# Designing a nanobody against a NIPSNAP family protein

The target is a NIPSNAP family protein from Chloroflexota.

Target sequence: MIYEMRTYETMPGKLQKLNDRFEHVTLGYFDKYNIRTVGFWTEDVGTNNRLVYLLEFDNLAQRDEAWAKFRADEDRIKAFDESEKDGPLVAKIYNTILKPTSYSQLK

Starting nanobody, numbered sequentially along its chain: QVQLVESGGGVVQPGRSLRLSCAASGFTLSKYWTGWYRQAPGKQRELVASIKRVTLSINYADSVKGRFTISRDNSKNTMYLQMNSLKPEDTAVYYCATLDHDAYTLEWYWGQGTQVTVSS

Predicted structure:
């Protein structure tokens, strides 16, 4: 298994709306395209504008195919445009592709 | 090189008008989400007006509806903000911005800003 850690830094005041979009829209499209989720976190100590989440893929080929289909879905694009009627939610995205260590509980 | 350059800011009396311009170079402005933000002293940067990339719909902040008009001239690769009936609370630095948005990656471009001051 490989993992992708993504950190979203939101525009000011947009974290709740980003969380709402993940819960009510994004997760459905993740299921549709086999983008498997490990967990979602906000920073209890840290900043007020970040969402961190961890994804699981079989390999890079499965990852690339899944993201390509997700990005191209016209109904998802329209839903995301509606969620951003008062401006974009996200200021910056950081992502890292991870391999488990031999002692990791996730392998 | 990608650049956004604002112009047209200045000092005006309440009730007057200004037209801001944002000239883009190094990319095609019409291919991206485009918008105007403003930041008053001690406040967070706020969205004033935007043109969406896909639906091309235009949105305005409630505080400027009916007074401000966003437009774009694709032949000049330039975005405009017509600001009518200016009020002292419109005093801010105004920034143009573009966003190459997708759910996988995201890249913002910002201008350096132009000052608008509305005072009697």
């Amino acid at each position: 298994m490989i993992y992708e850690m993504r950190t979203y830094e939101t525009m000011p005041g947009k974290l709740q709306k980003l969380n709402d979009r993940f819960e009510h829209v994004t997760l459905g499209y993740f299921d549709k395209y086999n983008i498997r989720t490990v967990g979602f976190w906000t920073e209890d100590v840290g900043t007020n504008n970040r969402l961190v989440y961890l994804l699981e893929f079989d390999n890079l080929a499965q990852r690339d195919e899944a993201w390509a289909k997700f990005r191209a879905d016209e109904d998802r694009i329209k839903a995301f445009d509606e969620s951003e009627k008062d401006g974009p939610l996200v200021a910056k995205i950081y992502n890292t592709i991870l391999k488990p260590t031999s002692y990791s509980q996730l392998k | 090189q990608v650049q956004l350059v604002e112009s047209g800011g200045g000092v005006v009396q309440p009730g007057r008008s200004l037209r801001l311009s944002c000239a883009a170079s190094g990319f095609t402005l019409s291919k991206y989400w485009t918008g105007w933000y403003r930041q008053a002293p001690g406040k967070q940067r706020e969205l004033v007006a935007s043109i969406k990339r896909v639906t091309l719909s235009i949105n305005y902040a409630d505080s400027v509806k009916g007074r401000f008009t966003i437009s774009r001239d694709n032949s000049k690769n330039t975005m405009y903000l017509q600001m009518n009936s200016l009020k002292p609370e419109d005093t801010a630095v105004y920034y143009c911005a573009t966003l190459d948005h997708d759910a996988y990656t995201l890249e913002w471009y910002w201008g350096q800003g132009t000052q608008v001051t509305v005072s009697s």

Every structure and binding effect here is computed rather than measured.

## The CDR3 tip and the target's arginines

What happens when the binder's CDR3 takes A103G+Y104D? The pair is predicted to strengthen binding, and this candidate becomes the reference, the design that later swaps are made on and compared with.

Binder Y104 lay against target R63, W67 and R71 and hydrogen-bonded to R63. D104 gives up R63 but keeps the other packing and its backbone hydrogen bond to target R6, and adds salt bridges with R6 and R71. G103 loses the alanine's contacts with target R6 and F70, while binder D102 now reaches target R71 and R76. An acid plausibly suits this arginine-rich patch, though neither swap can be credited alone.

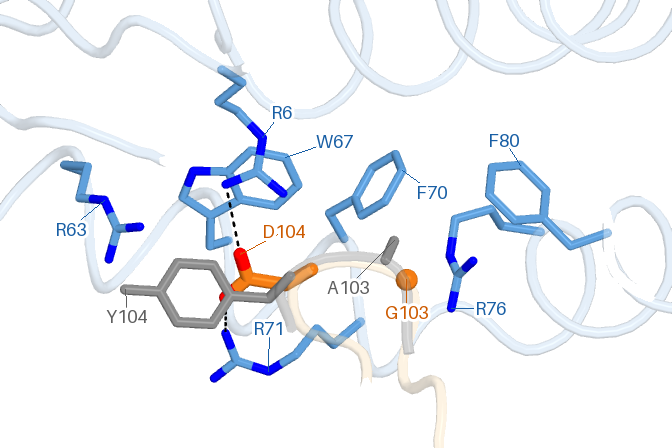
A103G+Y104D near target R6, R63, W67, F70 and R71, with old side chains in gray, new ones in orange and target residues in blue. Only one of the repeated predictions is pictured each time, with dashes for its possible hydrogen bonds; the text goes by what most predictions agree on, which may be fewer bonds.

How does a large aromatic next door, D102W, compare? The modelled interaction gets weaker. The aspartate rested against target R71 and made a backbone hydrogen bond to target R76, whereas tryptophan only grazes R71. Binder D104 also loses its packing against target W67 and R71, so the disturbance seems to spread along the loop.

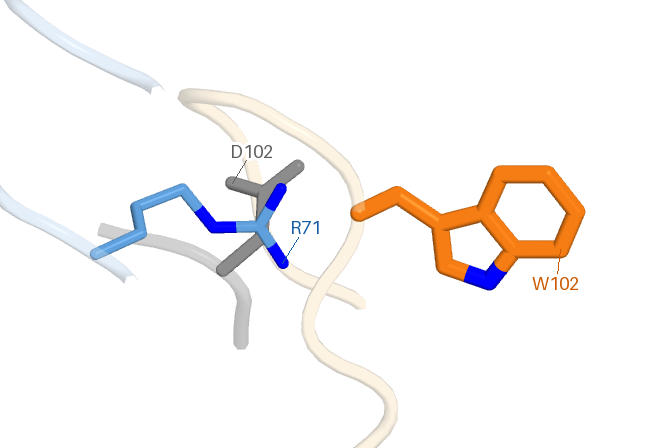
D102W beside target R71, with the old binder laid onto the new pose.

What if D104G removes the side chain at the CDR3 tip? Predicted binding becomes far weaker. The aspartate's salt bridges with target R6 and R71 are impossible for glycine, and the candidate cannot be placed reliably on the target. Consecutive glycines at 103 and 104 may also leave the loop too flexible.

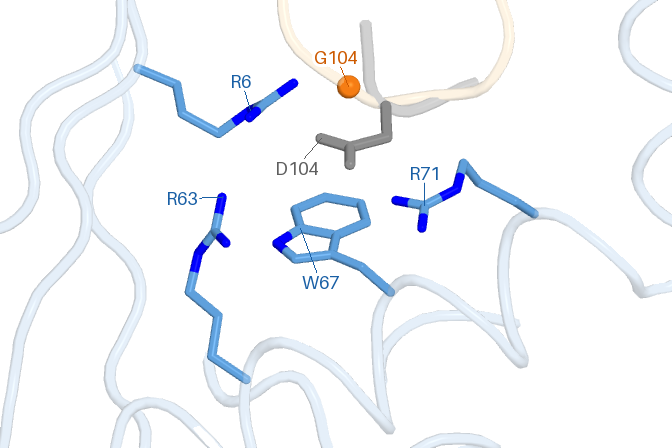
D104G among target R6, R63, W67 and R71.

And if the same position takes a ring, with D104F? This swap is predicted to strengthen binding and is carried forward. Phenylalanine keeps the backbone hydrogen bond to target R6 and trades the salt bridges for packing across target R6, R63, W67 and R71, although binder W110 loses contact with target M11. Arginines offer flat faces and hydrocarbon stems as well as charge, so a ring may fill this site better than a short acid does.

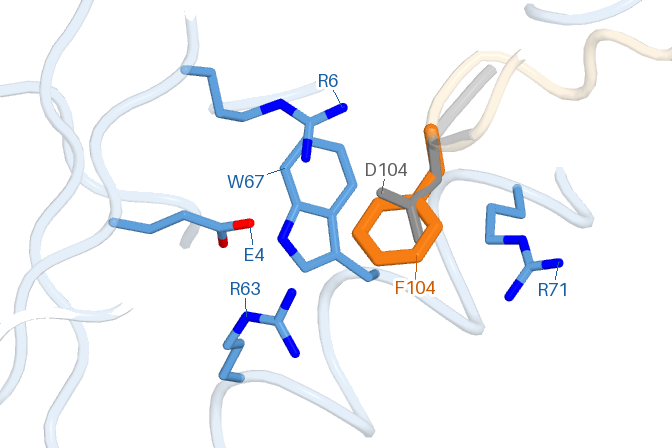
D104F among target E4, R6, R63, W67 and R71.

Does it matter if D102N turns a CDR3 acid into its amide? It does, as the modelled interaction gets weaker. In the current reference, binder D102 also forms a salt bridge with target R71. Asparagine preserves the packing on R71 and the backbone hydrogen bond to target R76 but lacks the charge. That is the likely cost, and a new contact between binder L106 and target K92 does not offset it.

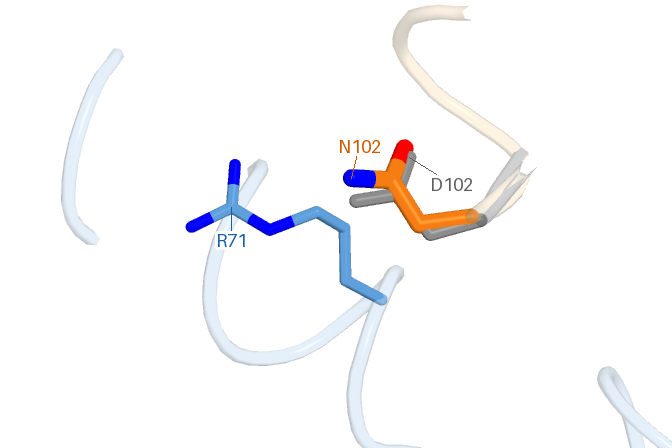
D102N beside target R71.

## CDR2 and the flanks of CDR3

What does R53L, a hydrophobic swap in CDR2, do? It is predicted to weaken binding. The arginine only brushed target I77 and D81, and leucine only brushes D81. Neighbouring binder V54 stops packing against D81, which suggests an indirect effect on how the loop sits.

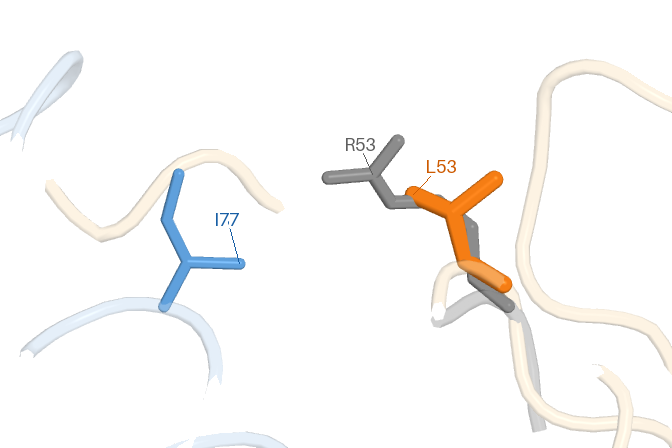
R53L near target I77.

How does a candidate with K52D+W108F, spanning CDR2 and CDR3, fare? Its modelled interaction is much weaker, and no dependable bound arrangement emerges.

Binder K52 lay along target D81 and K85, so an aspartate there may be repelled by D81. Binder W108 covered target M11, P88 and A91 and hydrogen-bonded to the backbone of target V90. Phenylalanine is smaller and has no ring NH to donate that bond. Either swap, or both, could be responsible.

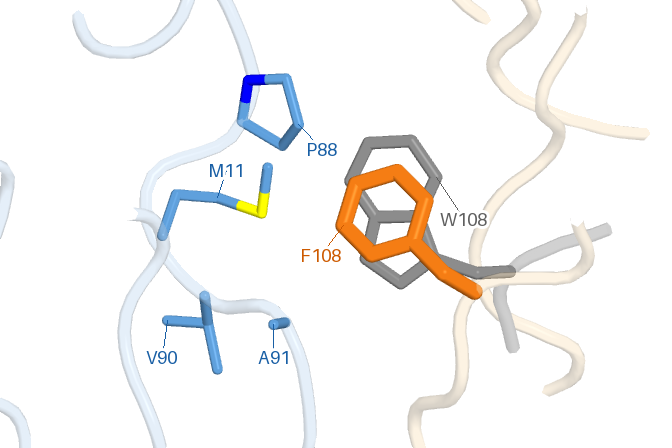
W108F among target M11, P88, V90 and A91.

What about a longer, positive side chain at the end of CDR2, N59R? Binding is predicted to weaken. The asparagine hydrogen-bonded to the backbone of target K85, while arginine merely skims target E82 and K85. Binder K52 gains a bond to the backbone of target D81 but leaves K85, and binder T55 loses its bond to D81. The shorter side chain appears to fit the local geometry better.

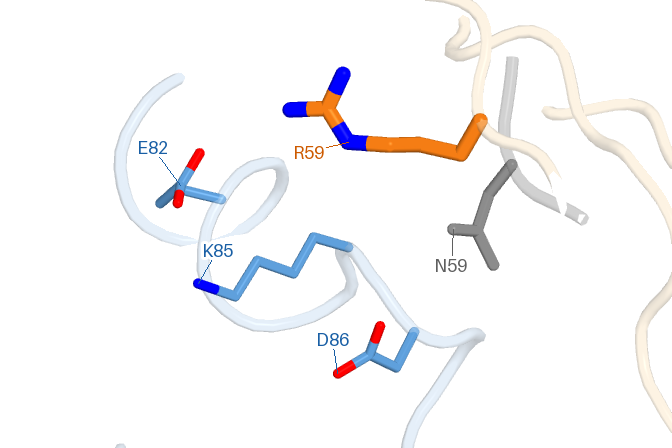
N59R near target E82, K85 and D86.

Back in CDR3, how does D102L compare with the reference? The modelled interaction gets far weaker, with no trustworthy placement of the binder. Leucine branches much as aspartate does, but it cannot form the salt bridge with target R71. Since asparagine costs less, polarity probably matters here in addition to charge.

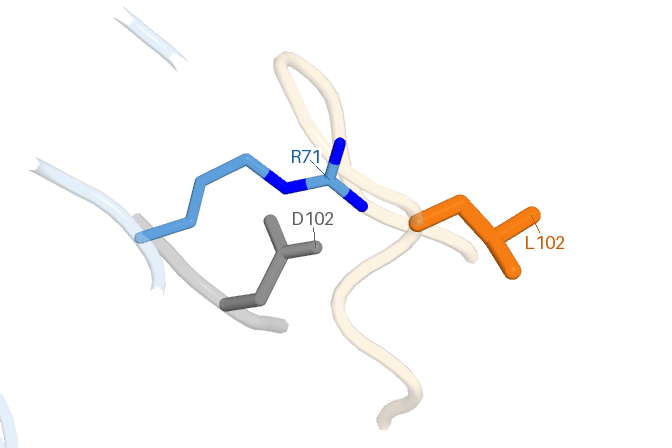
D102L beside target R71, with the candidate laid onto the earlier design's pose.

What does an aromatic in CDR2, R53Y, bring? It is predicted to weaken binding. The arginine's glancing approach to target I77 and D81 gives way to a tyrosine that makes no consistent contact. So little changes at the interface that the contacts do not explain the result.

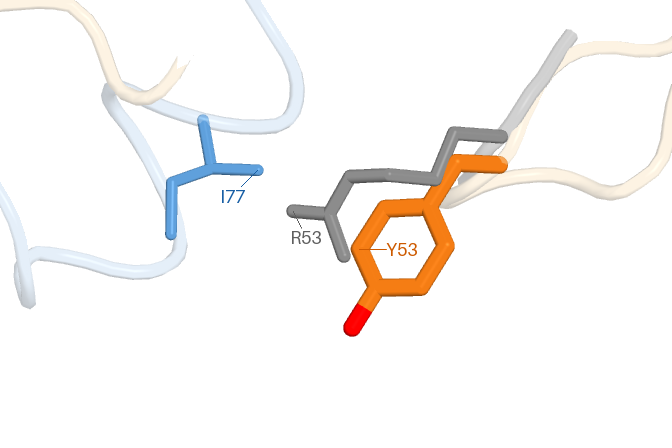
R53Y near target I77.

## Along the target helix around D81

What follows when K52T shortens a CDR2 side chain and removes its charge? The modelled interaction gets stronger, and this candidate becomes the reference. Where lysine leaned on target D81 and K85, threonine hydrogen-bonds to D81, and the backbones of binder R53 and V54 now bond to D81 too. The small hydroxyl side chain seems to let the loop close around the acid. An opposite charge is not always the best partner for a charged residue.

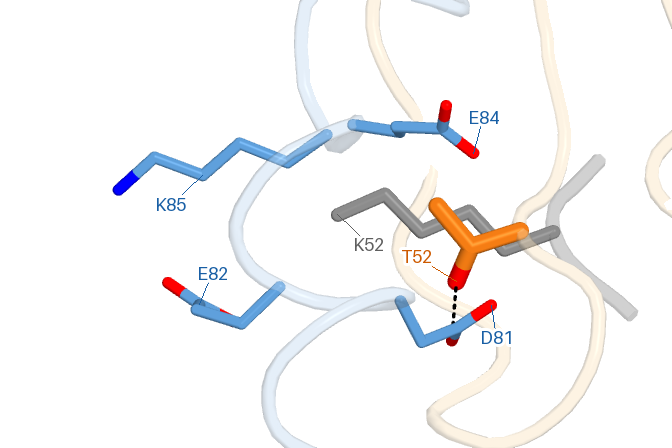
K52T among target D81, E82, E84 and K85.

Suppose both loops gain bulk through V54K+G103Y: what then? The pair is predicted to weaken binding greatly. Binder K54 forms a salt bridge with target E74, and binder Y103 packs against target R76 and F80 and makes a backbone bond to target R6.

However, binder T52 and R53 lose their hydrogen bonds to target D81, R53 comes near the like-charged target R76, and framework residue Y37 leaves target M11. The new contacts apparently come at the price of more useful ones, though the swaps' effects cannot be separated.

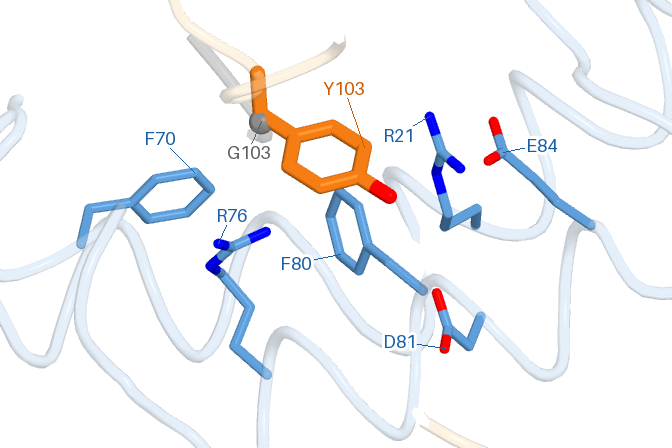
G103Y near target F70, R76, F80, D81 and E84.

Does L56F, further along CDR2, make a difference? Predicted binding is essentially unchanged, and the reference keeps its leucine. Both side chains make only marginal contact with target D81, so the ring probably has little to grip or collide with.

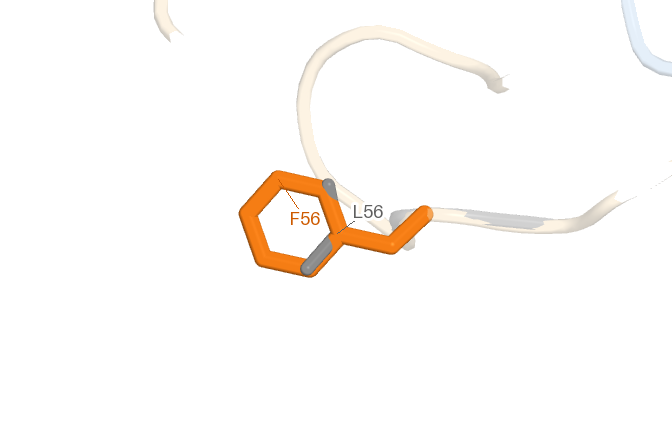
L56F, with no target residue close enough to be drawn.

What if T52Y carries the CDR2 hydroxyl on a large ring? The modelled interaction becomes much weaker. Tyrosine packs against target D81, E84 and K85 and hydrogen-bonds to the backbones of E84 and K85. Yet the threonine's bond to D81 is gone, as are those from the backbones of binder R53, V54 and T55. Like the original lysine, this long side chain may hold the loop away from the acid.

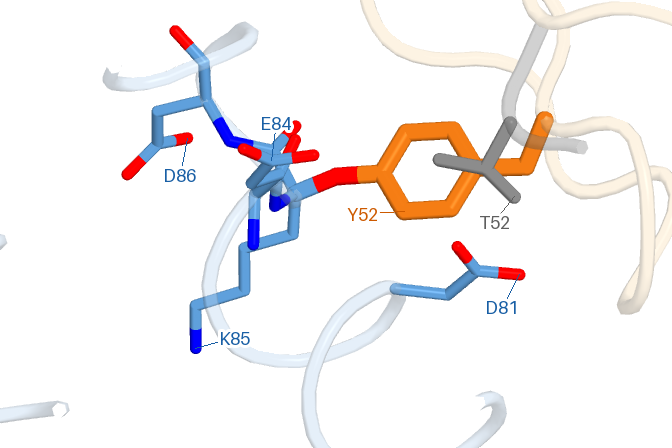
T52Y among target D81, E84, K85 and D86.

How does CDR3 respond to G103W? This swap is predicted to weaken binding. Glycine sat lightly against the target, whereas tryptophan packs against target F80, D81 and E84 and hydrogen-bonds to E84. In exchange, binder D102 loses its packing on target R71 and its backbone bond to target R76, and binder F104 leaves target R63. Glycine's value may lie in letting its neighbours settle.

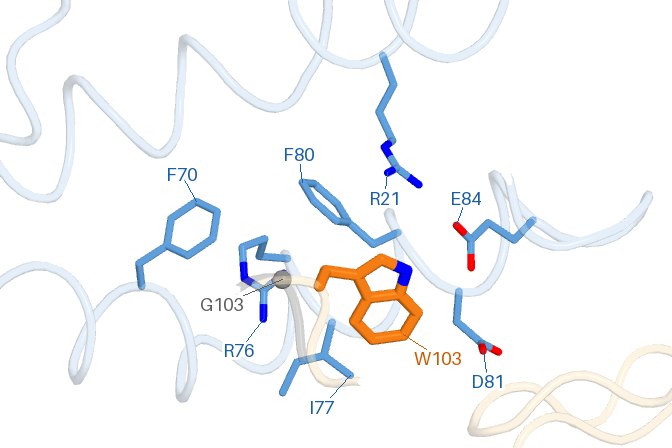
G103W near target R76, F80, D81 and E84.

## Charged positions in CDR2 and CDR3

What comes of S50E+D102N, which adds an acid to CDR2 and takes one from CDR3? Predicted binding weakens sharply. Binder E50 rests against target K85, which serine hardly reached, and binder L47 meets target D86. But N102 again lacks the salt bridge with target R71, and binder T52 and R53 lose their bonds to target D81. D102N alone cost less, hinting that S50E adds to the damage, although that comparison used an earlier reference.

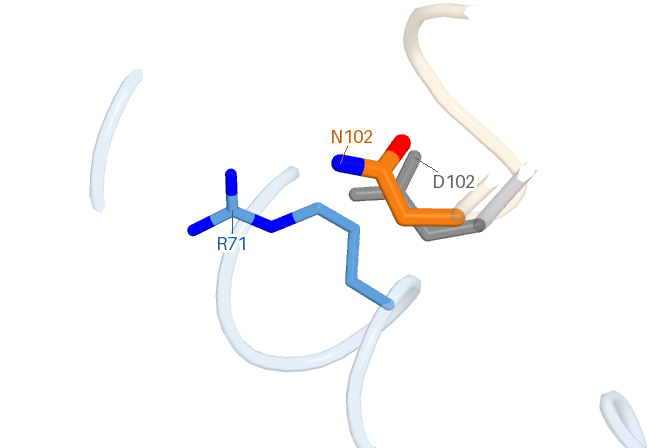
The D102N swap of this pair, beside target R71.

How does glutamate compare with the ring at the CDR3 tip, in F104E? It is predicted to strengthen binding, and the swap joins the reference. E104 retains the backbone bond to target R6 and the packing on target W67 and R71. It gives up the ring's packing on target R6 and R63 and forms salt bridges with R63 and R71. Being one carbon longer than aspartate, glutamate seems to combine that acid's charge with phenylalanine's reach toward R63.

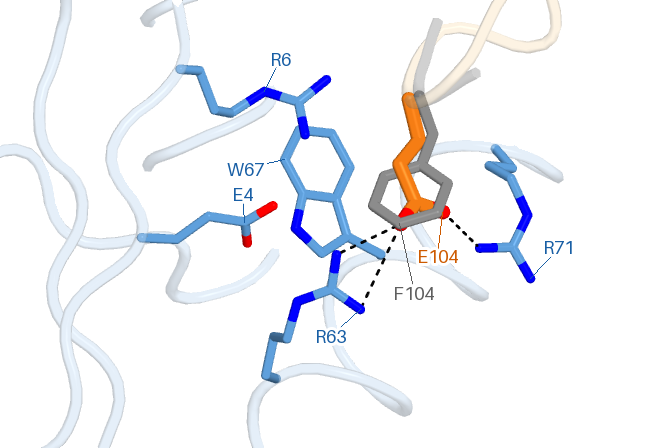
F104E among target E4, R6, R63, W67 and R71.

What happens when R53G strips away a CDR2 side chain? The modelled interaction stays about as strong, and the reference retains arginine. Glycine makes the same backbone hydrogen bond to target D81, and binder T55 gains some packing there. With T52 in place, position 53 appears to contribute mainly through its backbone.

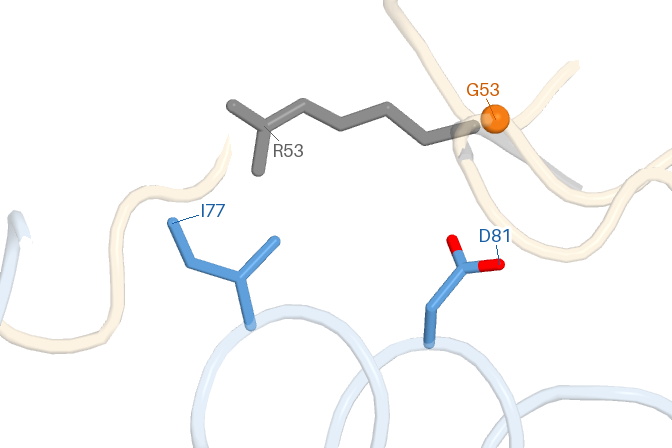
R53G near target I77 and D81.

And what of D102Y, a polar ring in CDR3? Binding is predicted to be far weaker. Tyrosine scarcely meets target R71, losing the aspartate's salt bridge and packing there along with the backbone bond to target R76. Binder E104 no longer packs against target W67 and R71, and binder R53 approaches the positive R76. Added packing of binder T52 and T55 on target D81 does not compensate. As with tryptophan, a ring here seems to dislodge position 104.

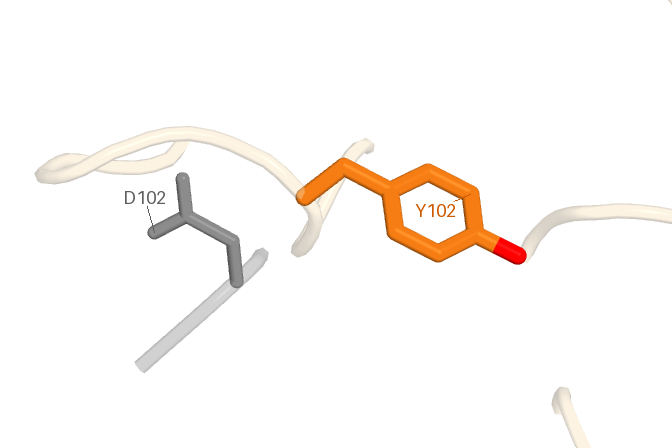
D102Y, with the old binder laid onto the new pose and no target residue close enough to be drawn.

## The whole interface

The best candidate overall carries K52T+A103G+Y104E relative to the start. It is predicted to bind far more strongly than the starting nanobody, and its interface is modelled with confidence.

Its sequence: QVQLVESGGGVVQPGRSLRLSCAASGFTLSKYWTGWYRQAPGKQRELVASITRVTLSINYADSVKGRFTISRDNSKNTMYLQMNSLKPEDTAVYYCATLDHDGETLEWYWGQGTQVTVSS

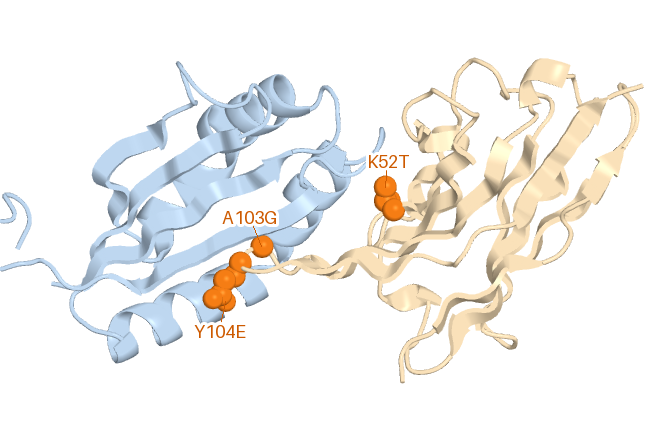
The whole final complex, with the target in pale blue, the binder in pale orange and the side chains that differ from the start as orange spheres.

The predictions favor an acidic CDR3 tip against the target's arginines. Binder position 102 does best as aspartate, paired with target R71, and every neutral replacement tried fares worse. Position 104 prefers glutamate, which reaches target R63 and R71 while lying against W67. Phenylalanine outranks aspartate there, so reach seems to matter alongside charge. Between them, glycine at 103 is favored over a bulky ring.

In CDR2, the predictions favor a small hydrogen-bond donor, threonine, at 52, with the backbone of binder residues 53 to 55 gathered around target D81. Position 53 accepts glycine in that setting, although leucine and tyrosine do poorly alongside K52, and position 56 takes leucine or phenylalanine.

The remaining interface is largely hydrophobic. Binder W33, L99 and W108 meet target P88, binder Y37 and W108 cover target M11, binder L106 lies on target V90, K92 and I93, and binder H101 rests on target F80. None of these is swapped alone, so their individual importance is uncertain.

The changes to avoid, according to the predictions, are removing the charge at 102, removing the side chain at 104, and adding bulk at 52 or 103, where a large residue makes contacts of its own while its neighbours lose theirs.